The binder covered a helix, the loop following it and the neighbouring strands of a TrmB family transcriptional regulator from the DPANN group. This surface mixed hydrophobic side chains with polar and positively charged ones. Every structure and binding outcome here was computed rather than measured.

Target sequence: MSLNPYERAILSVLLNSRRSLTTGEIAERSRISWNTAEKYLKYLMERGWVKRSQWGSRYYWKAIVKHRY

Starting antibody Fv: VH: QVQLVQSGAEVKKPGASVKVSCKASGYTFTDYSMHWVRQAPGQGLEWMGTIHPLYDIINYAQKFQGRVSMTRDTSTSTVYMELSSLRYEDTAVYYCARQDEEDDDDDFKRKFLGLGYWGQGTLVTVSS VL: QSVLTQPASVSGSPGQSITISCTGTSSNIGADDYVSWYQQHPGKAPKLMIYEVSERASGVSSRFSGSKSGNTASLTISGLQAEDEADYYCFSKAYNNTNVFGGGTKLTVL

Modelled complex:
């Protein structure tokens, strides 16, 4: 499993948060742009490593930590 | 029964490296992060870092950045902590501890239940 | 040195209540309810007592309780007993994926 530095930063933020985070919060905590965060969040979601939910006009993200069924 | 079994005590010279292992059993190894915590004689607990074995995502305490390496082997359910350029003040008991947690998909959150399971500790002595 | 400040020691007599404080900042204790407390007897690994500020770990006596106000978390032990004599540590998960233990508090039962 190969992760680039942006994906590692995003996952590290999400794995260490007890609440889901907006794209903006992830960008801020990962010290990357909003567009970069969105790009790699979508890429991680396609691979099944993060998921999102919508509350109001914003998407909230979390890492998938128990992905076995 | 969740169990964390660590490798045996080590004696090392200054400048050497030590690699401590922590073998997990009784649960799905990749579901939970593992922390490394040390305690020098007569001193408090010191957090060293965390590895999540599913993603191989690692966070080091800044104090140890550059000297510590955390790895895992999913085939043996084992995490490793390697500390290099050892100094006398690195003499300590080193613990692995599992981060307990639950997903709460109804709230789209995770509950962090603390460090509920600890290894027995590994004494590393740095002496000439 | 720890960013989470605990008193070095506290003492009490059997049957009394004591409180151990853990003071951080708005960036750690004040930012999140991820606060846990560990008891450690000499020569043993730490034992989880309280997680998420106030939740008792399985098998932990109701004599142990936790709370938080602002940037200070507190562990309260009521009905103090001899076996409560130990070191106690707070632990917080904070911003930037940082985790930290408090400096520890030695509880003596007189």
């Amino acid at each position: 499993m190969s992760l680039n530095p942006y994906e590692r930063a995003i996952l590290s933020v999400l794995l260490n948060s007890r609440r889901s985070l907006t794209t903006g919060e992830i960008a801020e905590r990962s010290r990357i742009s909003w567009n970069t965060a969105e790009k790699y969040l979508k890429y991680l979601m396609e691979r099944g490593w993060v998921k999102r939910s919508q509350w109001g006009s914003r998407y909230y993200w979390k890492a998938i930590v128990k992905h076995r069924y | 029964q969740v169990q964390l079994v660590q490798s045996g005590a080590e004696v090392k010279k200054p400048g050497a490296s030590v690699k401590v292992s922590c073998k997990a059993s009784g649960y799905t190894f990749t579901d939970y992060s593992m922390h490394w915590v040390r305690q020098a004689p007569g001193q408090g607990l010191e957090w060293m870092g965390t590895i999540h074995p599913l993603y191989d995502i690692i966070n080091y305490a800044q104090k140890f950045q550059g000297r510590v390496s955390m790895t895992r082997d999913t085939s043996t359910s084992t995490v490793y902590m390697e500390l290099s350029s050892l100094r006398y003040e690195d003499t300590a008991v080193y613990y692995c501890a599992r981060q307990d947690e639950e997903d709460d998909d109804d709230d789209f959150k995770r509950k962090f239940l603390g460090l509920g399971y600890w290894g027995q500790g590994t004494l590393v002595t740095v002496s000439s | 040195q720890s960013v989470l400040t605990q008193p070095a020691s506290v003492s009490g007599s059997p049957g009394q209540s004591i409180t151990i404080s853990c003071t951080g900042t708005s960036s750690n204790i004040g930012a999140d309810d991820y606060v846990s407390w560990y008891q450690q007897h000499p020569g043993k690994a730490p034992k989880l007592m309280i997680y998420e500020v106030s939740e008792r770990a399985s098998g932990v006596s109701s004599r142990f309780s936790g709370s938080k106000s602002g940037n200070t978390a507190s562990l309260t032990i009521s009905g103090l007993q001899a076996e409560d004599e130990a070191d106690y540590y707070c632990f917080s998960k904070a911003y930037n994926n940082t985790n930290v233990f408090g400096g520890g508090t030695k509880l003596t039962v007189l």

Numbering runs sequentially along each chain. H: and L: mark the binder's heavy and light chains, and unprefixed residues belong to the target. Each variant was built on and compared with the template, the best design so far.

## Variant 1: H:Y32K/L:E52Y

In CDR-H1, H:Y32 hydrogen-bonded to K66, while L:E52 in CDR-L2 formed a salt bridge with R18. The variant came out behind in the prediction and yielded no reliable pose. Placing lysine near K66 and removing an acid near R18 could each have hurt.

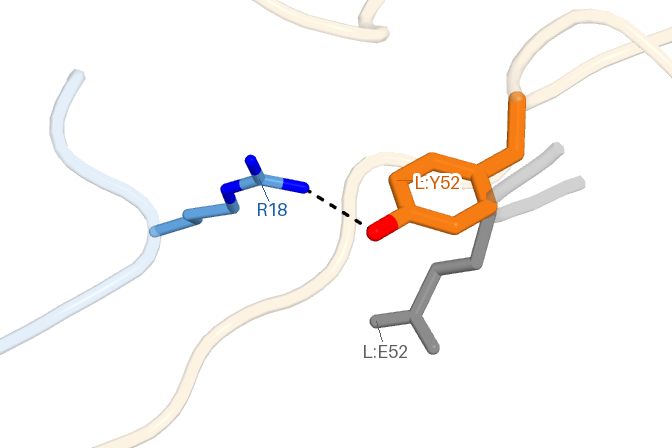
L:E52Y beside R18, with the old side chain gray, the new one orange and the target's residues blue. Here and below, any dashes link polar atoms that lie close in one sampled model; the text goes by what most predictions agree on, which may be fewer bonds.

## Variant 2: H:R110E

H:R110 in CDR-H3 hydrogen-bonded to the backbone of L14 and S17, and its own backbone paired with that of R18. Glutamate was predicted to impair binding. The complex could not be modelled confidently, but a carboxylate cannot donate hydrogen bonds to backbone carbonyls as arginine can.

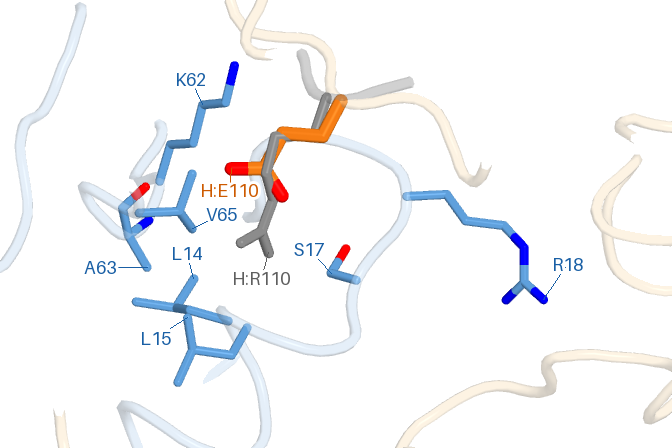
H:R110E with L14, S17, R18 and nearby target residues.

## Variant 3: L:N97Y

L:N97 in CDR-L3 hydrogen-bonded to S12 and rested against N16. Predicted binding hardly moved, so the template stayed. Tyrosine lay against V13 and N16, perhaps making up in packing for the lost hydrogen bond.

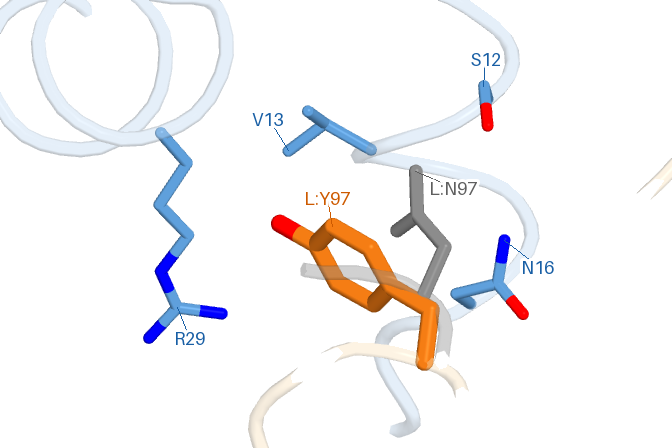
L:N97Y with S12, V13, N16 and R29.

## Variant 4: H:I57V

H:I57 in CDR-H2 packed against R8, L11, S12 and L15 on the helix. The variant came out level in the prediction and was set aside. Valine lost R8 but kept the rest, which apparently sufficed.

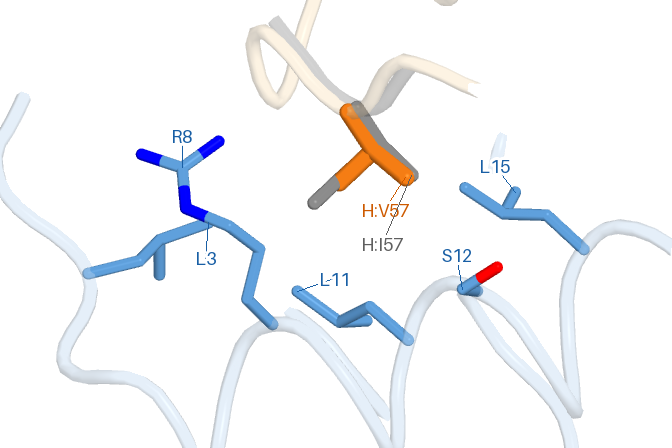
H:I57V among L3, R8, L11, S12 and L15.

## Variant 5: H:L54G/H:N59G

In CDR-H2, H:L54 grazed M1, I64 and V65, and H:N59 hydrogen-bonded to S12. The pair was predicted to bind about as well as the template, which was retained. H:G54 only brushed W49 and H:G59 made no lasting contact. The original side chains may have contributed little, although CDR-H3 contacts also rearranged.

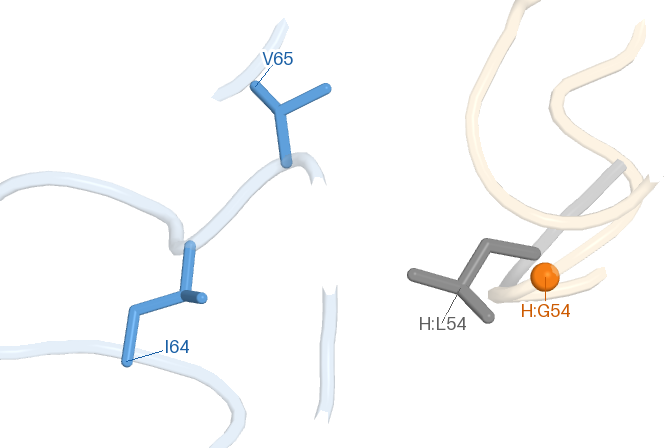
H:L54G near I64 and V65.

## Variant 6: H:E101Y/H:R110K

H:E101 in CDR-H3 skimmed V65 and K66, while H:R110 held the target backbone at L14, S17 and R18. This variant was predicted to bind worse, and its pose was uncertain. Lysine kept the charge but may have lacked arginine's hydrogen-bonding geometry; the tyrosine's effect could not be separated.

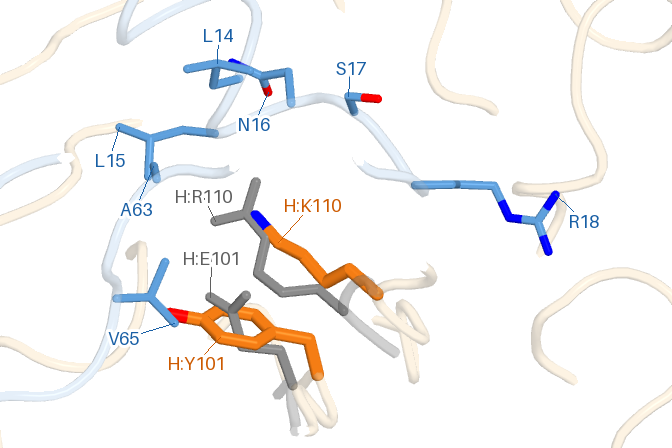
H:R110K and H:E101Y with target residues including L14, S17, R18 and V65.

## Variant 7: H:F112N

H:F112 in CDR-H3 lay against the N16, S17 and R18 stretch. Asparagine came out behind in the prediction. No dependable pose emerged, but a small polar side chain plausibly could not cover this surface as the ring had.

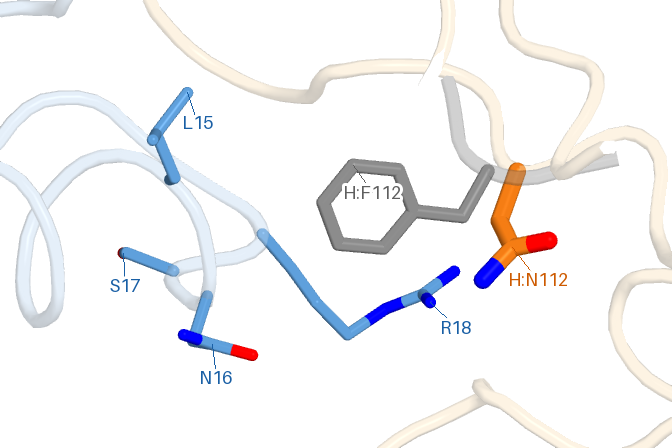
H:F112N beside L15, N16, S17 and R18.

## Variant 8: H:N59I

This replacement removed the amide through which H:N59 hydrogen-bonded to S12. Predicted binding was essentially unchanged, as was the template. Isoleucine made only glancing contact with S12 and N16, again suggesting that the bond was dispensable.

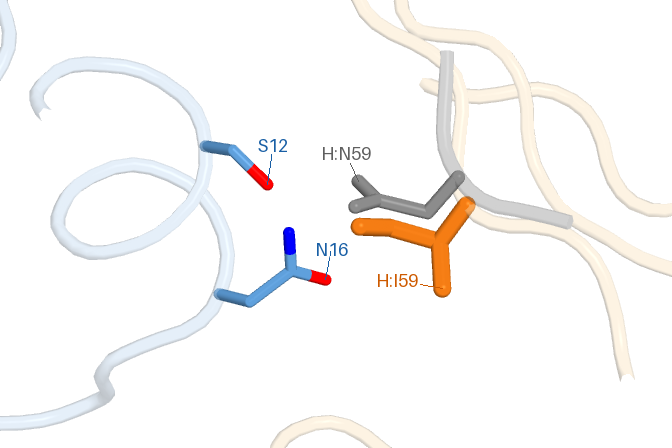
H:N59I near S12 and N16.

## Variant 9: H:L54F/H:F112W

H:L54 had only a light touch on M1, I64 and V65, whereas H:F112 packed along N16, S17 and R18. Together the replacements were predicted to improve binding greatly, and the variant became the template.

H:F54 packed against M1, W49 and H67, and neighbouring H:Y55 gained a hydrogen bond to H67. H:W112 kept its predecessor's partners. Filling a loosely occupied, partly aromatic patch was a plausible explanation, though neither replacement was tested alone here.

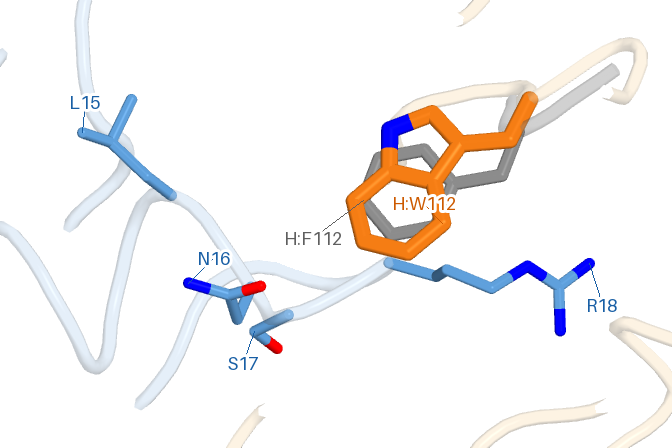
H:F112W against L15, N16, S17 and R18.

## Variant 10: H:E101Y/H:K109Y

H:E101 scarcely reached V65 and K66, and H:K109, also in CDR-H3, bonded to K62 only through its backbone. The variant came out ahead in the prediction and replaced the template.

H:Y101 packed on V65 and K66. H:Y109 kept the backbone bond, lay against R18 and R19, and hydrogen-bonded to R18. Added packing, or removing a positive charge near these arginines, may have outweighed the hydrogen bonds lost by H:Y32 and H:R110. The result also cast suspicion on H:R110K in variant 6.

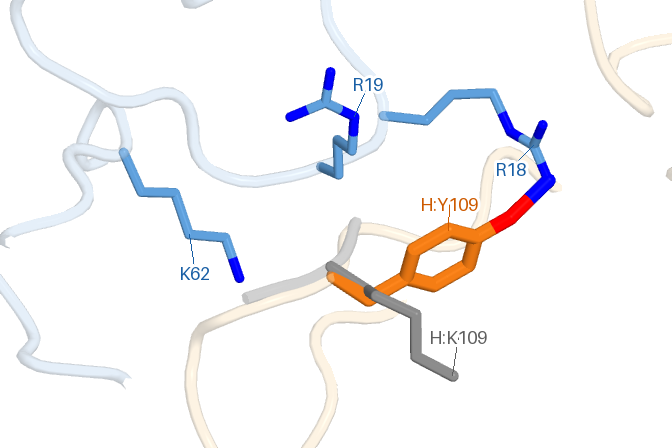
H:K109Y with R18, R19 and K62.

## Variant 11: H:F54L/L:N97P

H:F54 sat against M1, W49, H67 and Y69, while L:N97 hydrogen-bonded to S12 and touched N16. The combination was predicted to impair binding and was dropped. Leucine merely grazed I64 and V65, and proline kept only N16. Lost aromatic packing was a likely cause, but proline could also have strained CDR-L3.

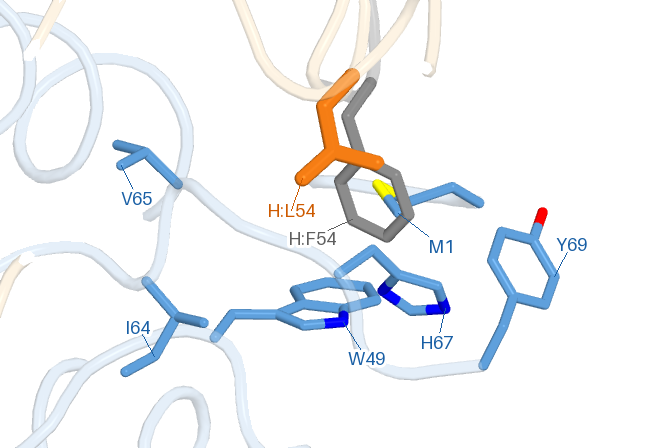
H:F54L with M1, W49, H67, Y69 and nearby target residues.

## Variant 12: H:H52W

H:H52 in CDR-H2 packed against L15. With tryptophan the design was predicted to bind better, and it became the template. The larger ring reached both L15 and V65, probably burying more hydrophobic surface. H:N59 also gained a hydrogen bond to N16.

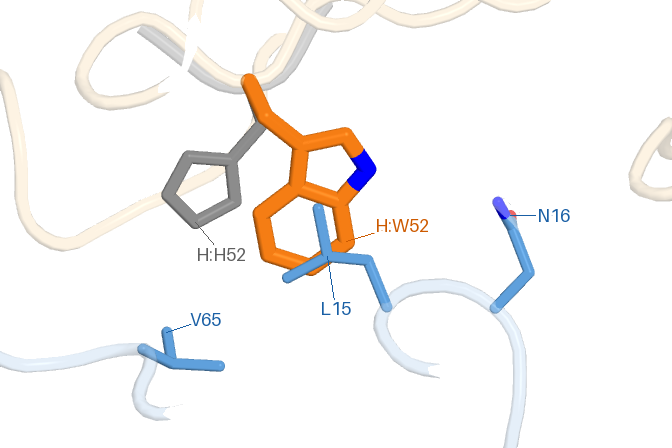
H:H52W with L15, N16 and V65.

## Variant 13: H:Y109E/H:L113G

H:Y109 hydrogen-bonded to and packed on R18, while H:L113 in CDR-H3 had no persistent target contact. The prediction was a near tie, leaving the template in place. H:G113 likewise made no steady contact. H:E109 formed a salt bridge with R18 as L:D32 lost its own, possibly an even exchange.

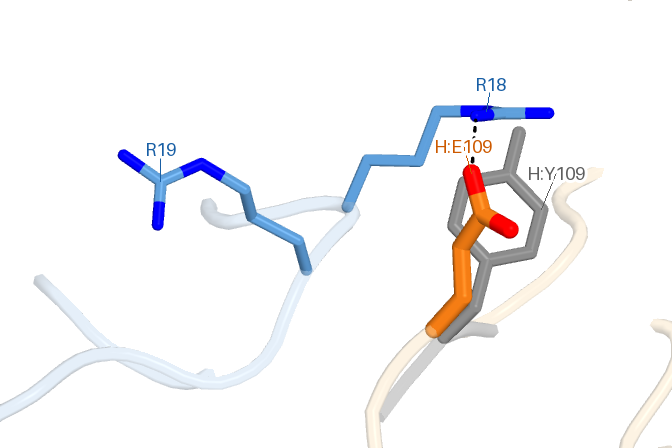
H:Y109E beside R18 and R19.

## Variant 14: H:W112F

In this template, H:W112 rested on N16 and R18. Restoring phenylalanine made little difference to predicted binding, and tryptophan was kept. The smaller ring covered N16, S17 and R18. Either aromatic seemed adequate, pointing to H:L54F as the likelier source of the gain in variant 9.

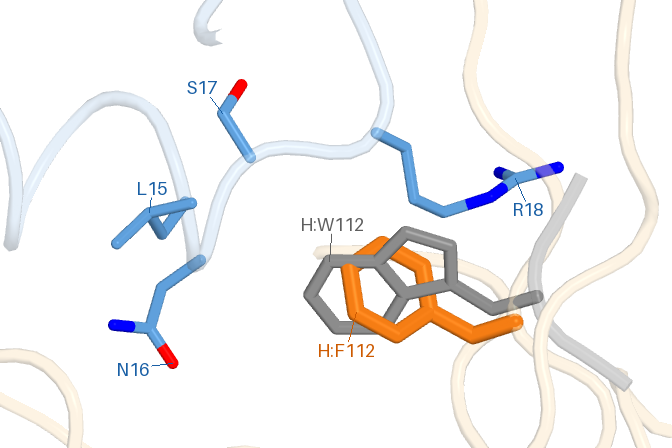
H:W112F against L15, N16, S17 and R18.

## Variant 15: L:Y34F

L:Y34 in CDR-L1 packed against R18. The variant was predicted to bind much like the template and was not adopted. Phenylalanine contacted S17 and R18, suggesting that the hydroxyl added little.

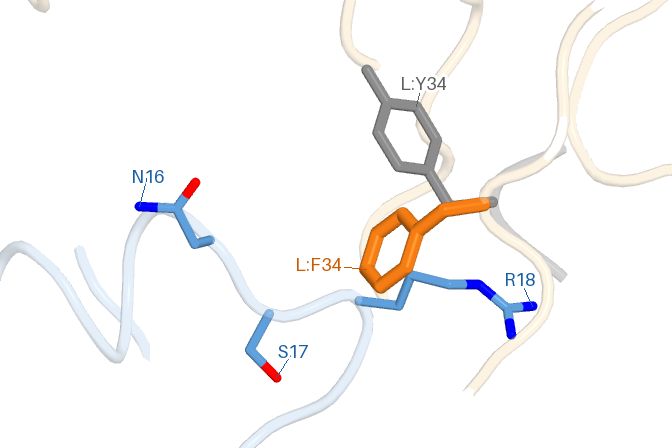
L:Y34F with N16, S17 and R18.

## The resulting design

Variant 12 was the best overall, carrying H:H52W/H:L54F/H:E101Y/H:K109Y/H:F112W. It was predicted to bind far better than the start, with a confidently modelled interface.

Final sequence: VH: QVQLVQSGAEVKKPGASVKVSCKASGYTFTDYSMHWVRQAPGQGLEWMGTIWPFYDIINYAQKFQGRVSMTRDTSTSTVYMELSSLRYEDTAVYYCARQDYEDDDDDFYRKWLGLGYWGQGTLVTVSS VL: QSVLTQPASVSGSPGQSITISCTGTSSNIGADDYVSWYQQHPGKAPKLMIYEVSERASGVSSRFSGSKSGNTASLTISGLQAEDEADYYCFSKAYNNTNVFGGGTKLTVL

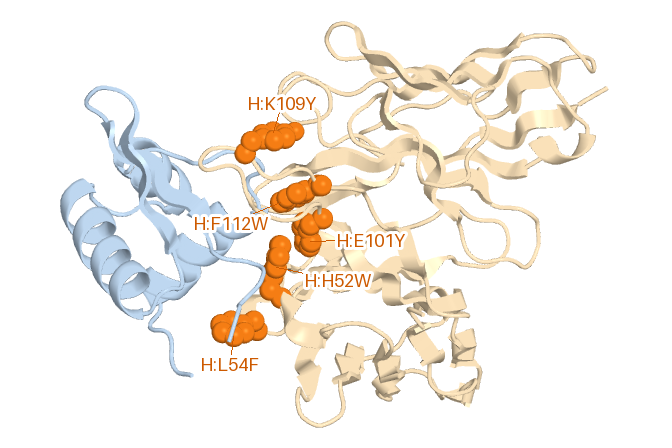
The whole final complex, with the target pale blue, the binder pale orange and side chains that differ from the start as orange spheres.

The predictions favored large aromatics over the target's hydrophobic surface: H:W52 across L15 and V65, and probably H:F54 against M1, W49 and H67, beside the unvaried H:Y55. Tyrosines at H:101 and H:109 helped as a pair, although glutamate appeared acceptable at H:109.

Along the loop around R18, they favored arginine at H:110 and either phenylalanine or tryptophan at H:112. R18 itself was met by the acids L:D32 and L:E52 and a ring at L:34. H:57, H:59 and L:97, facing the helix, tolerated some change without predicted gain.

The predictions argued against an acid, and probably lysine, at H:110, and against a small polar residue at H:112. They also disfavored the pairs H:Y32K/L:E52Y, which added positive character facing basic residues, and H:F54L/L:N97P, which gave up aromatic packing.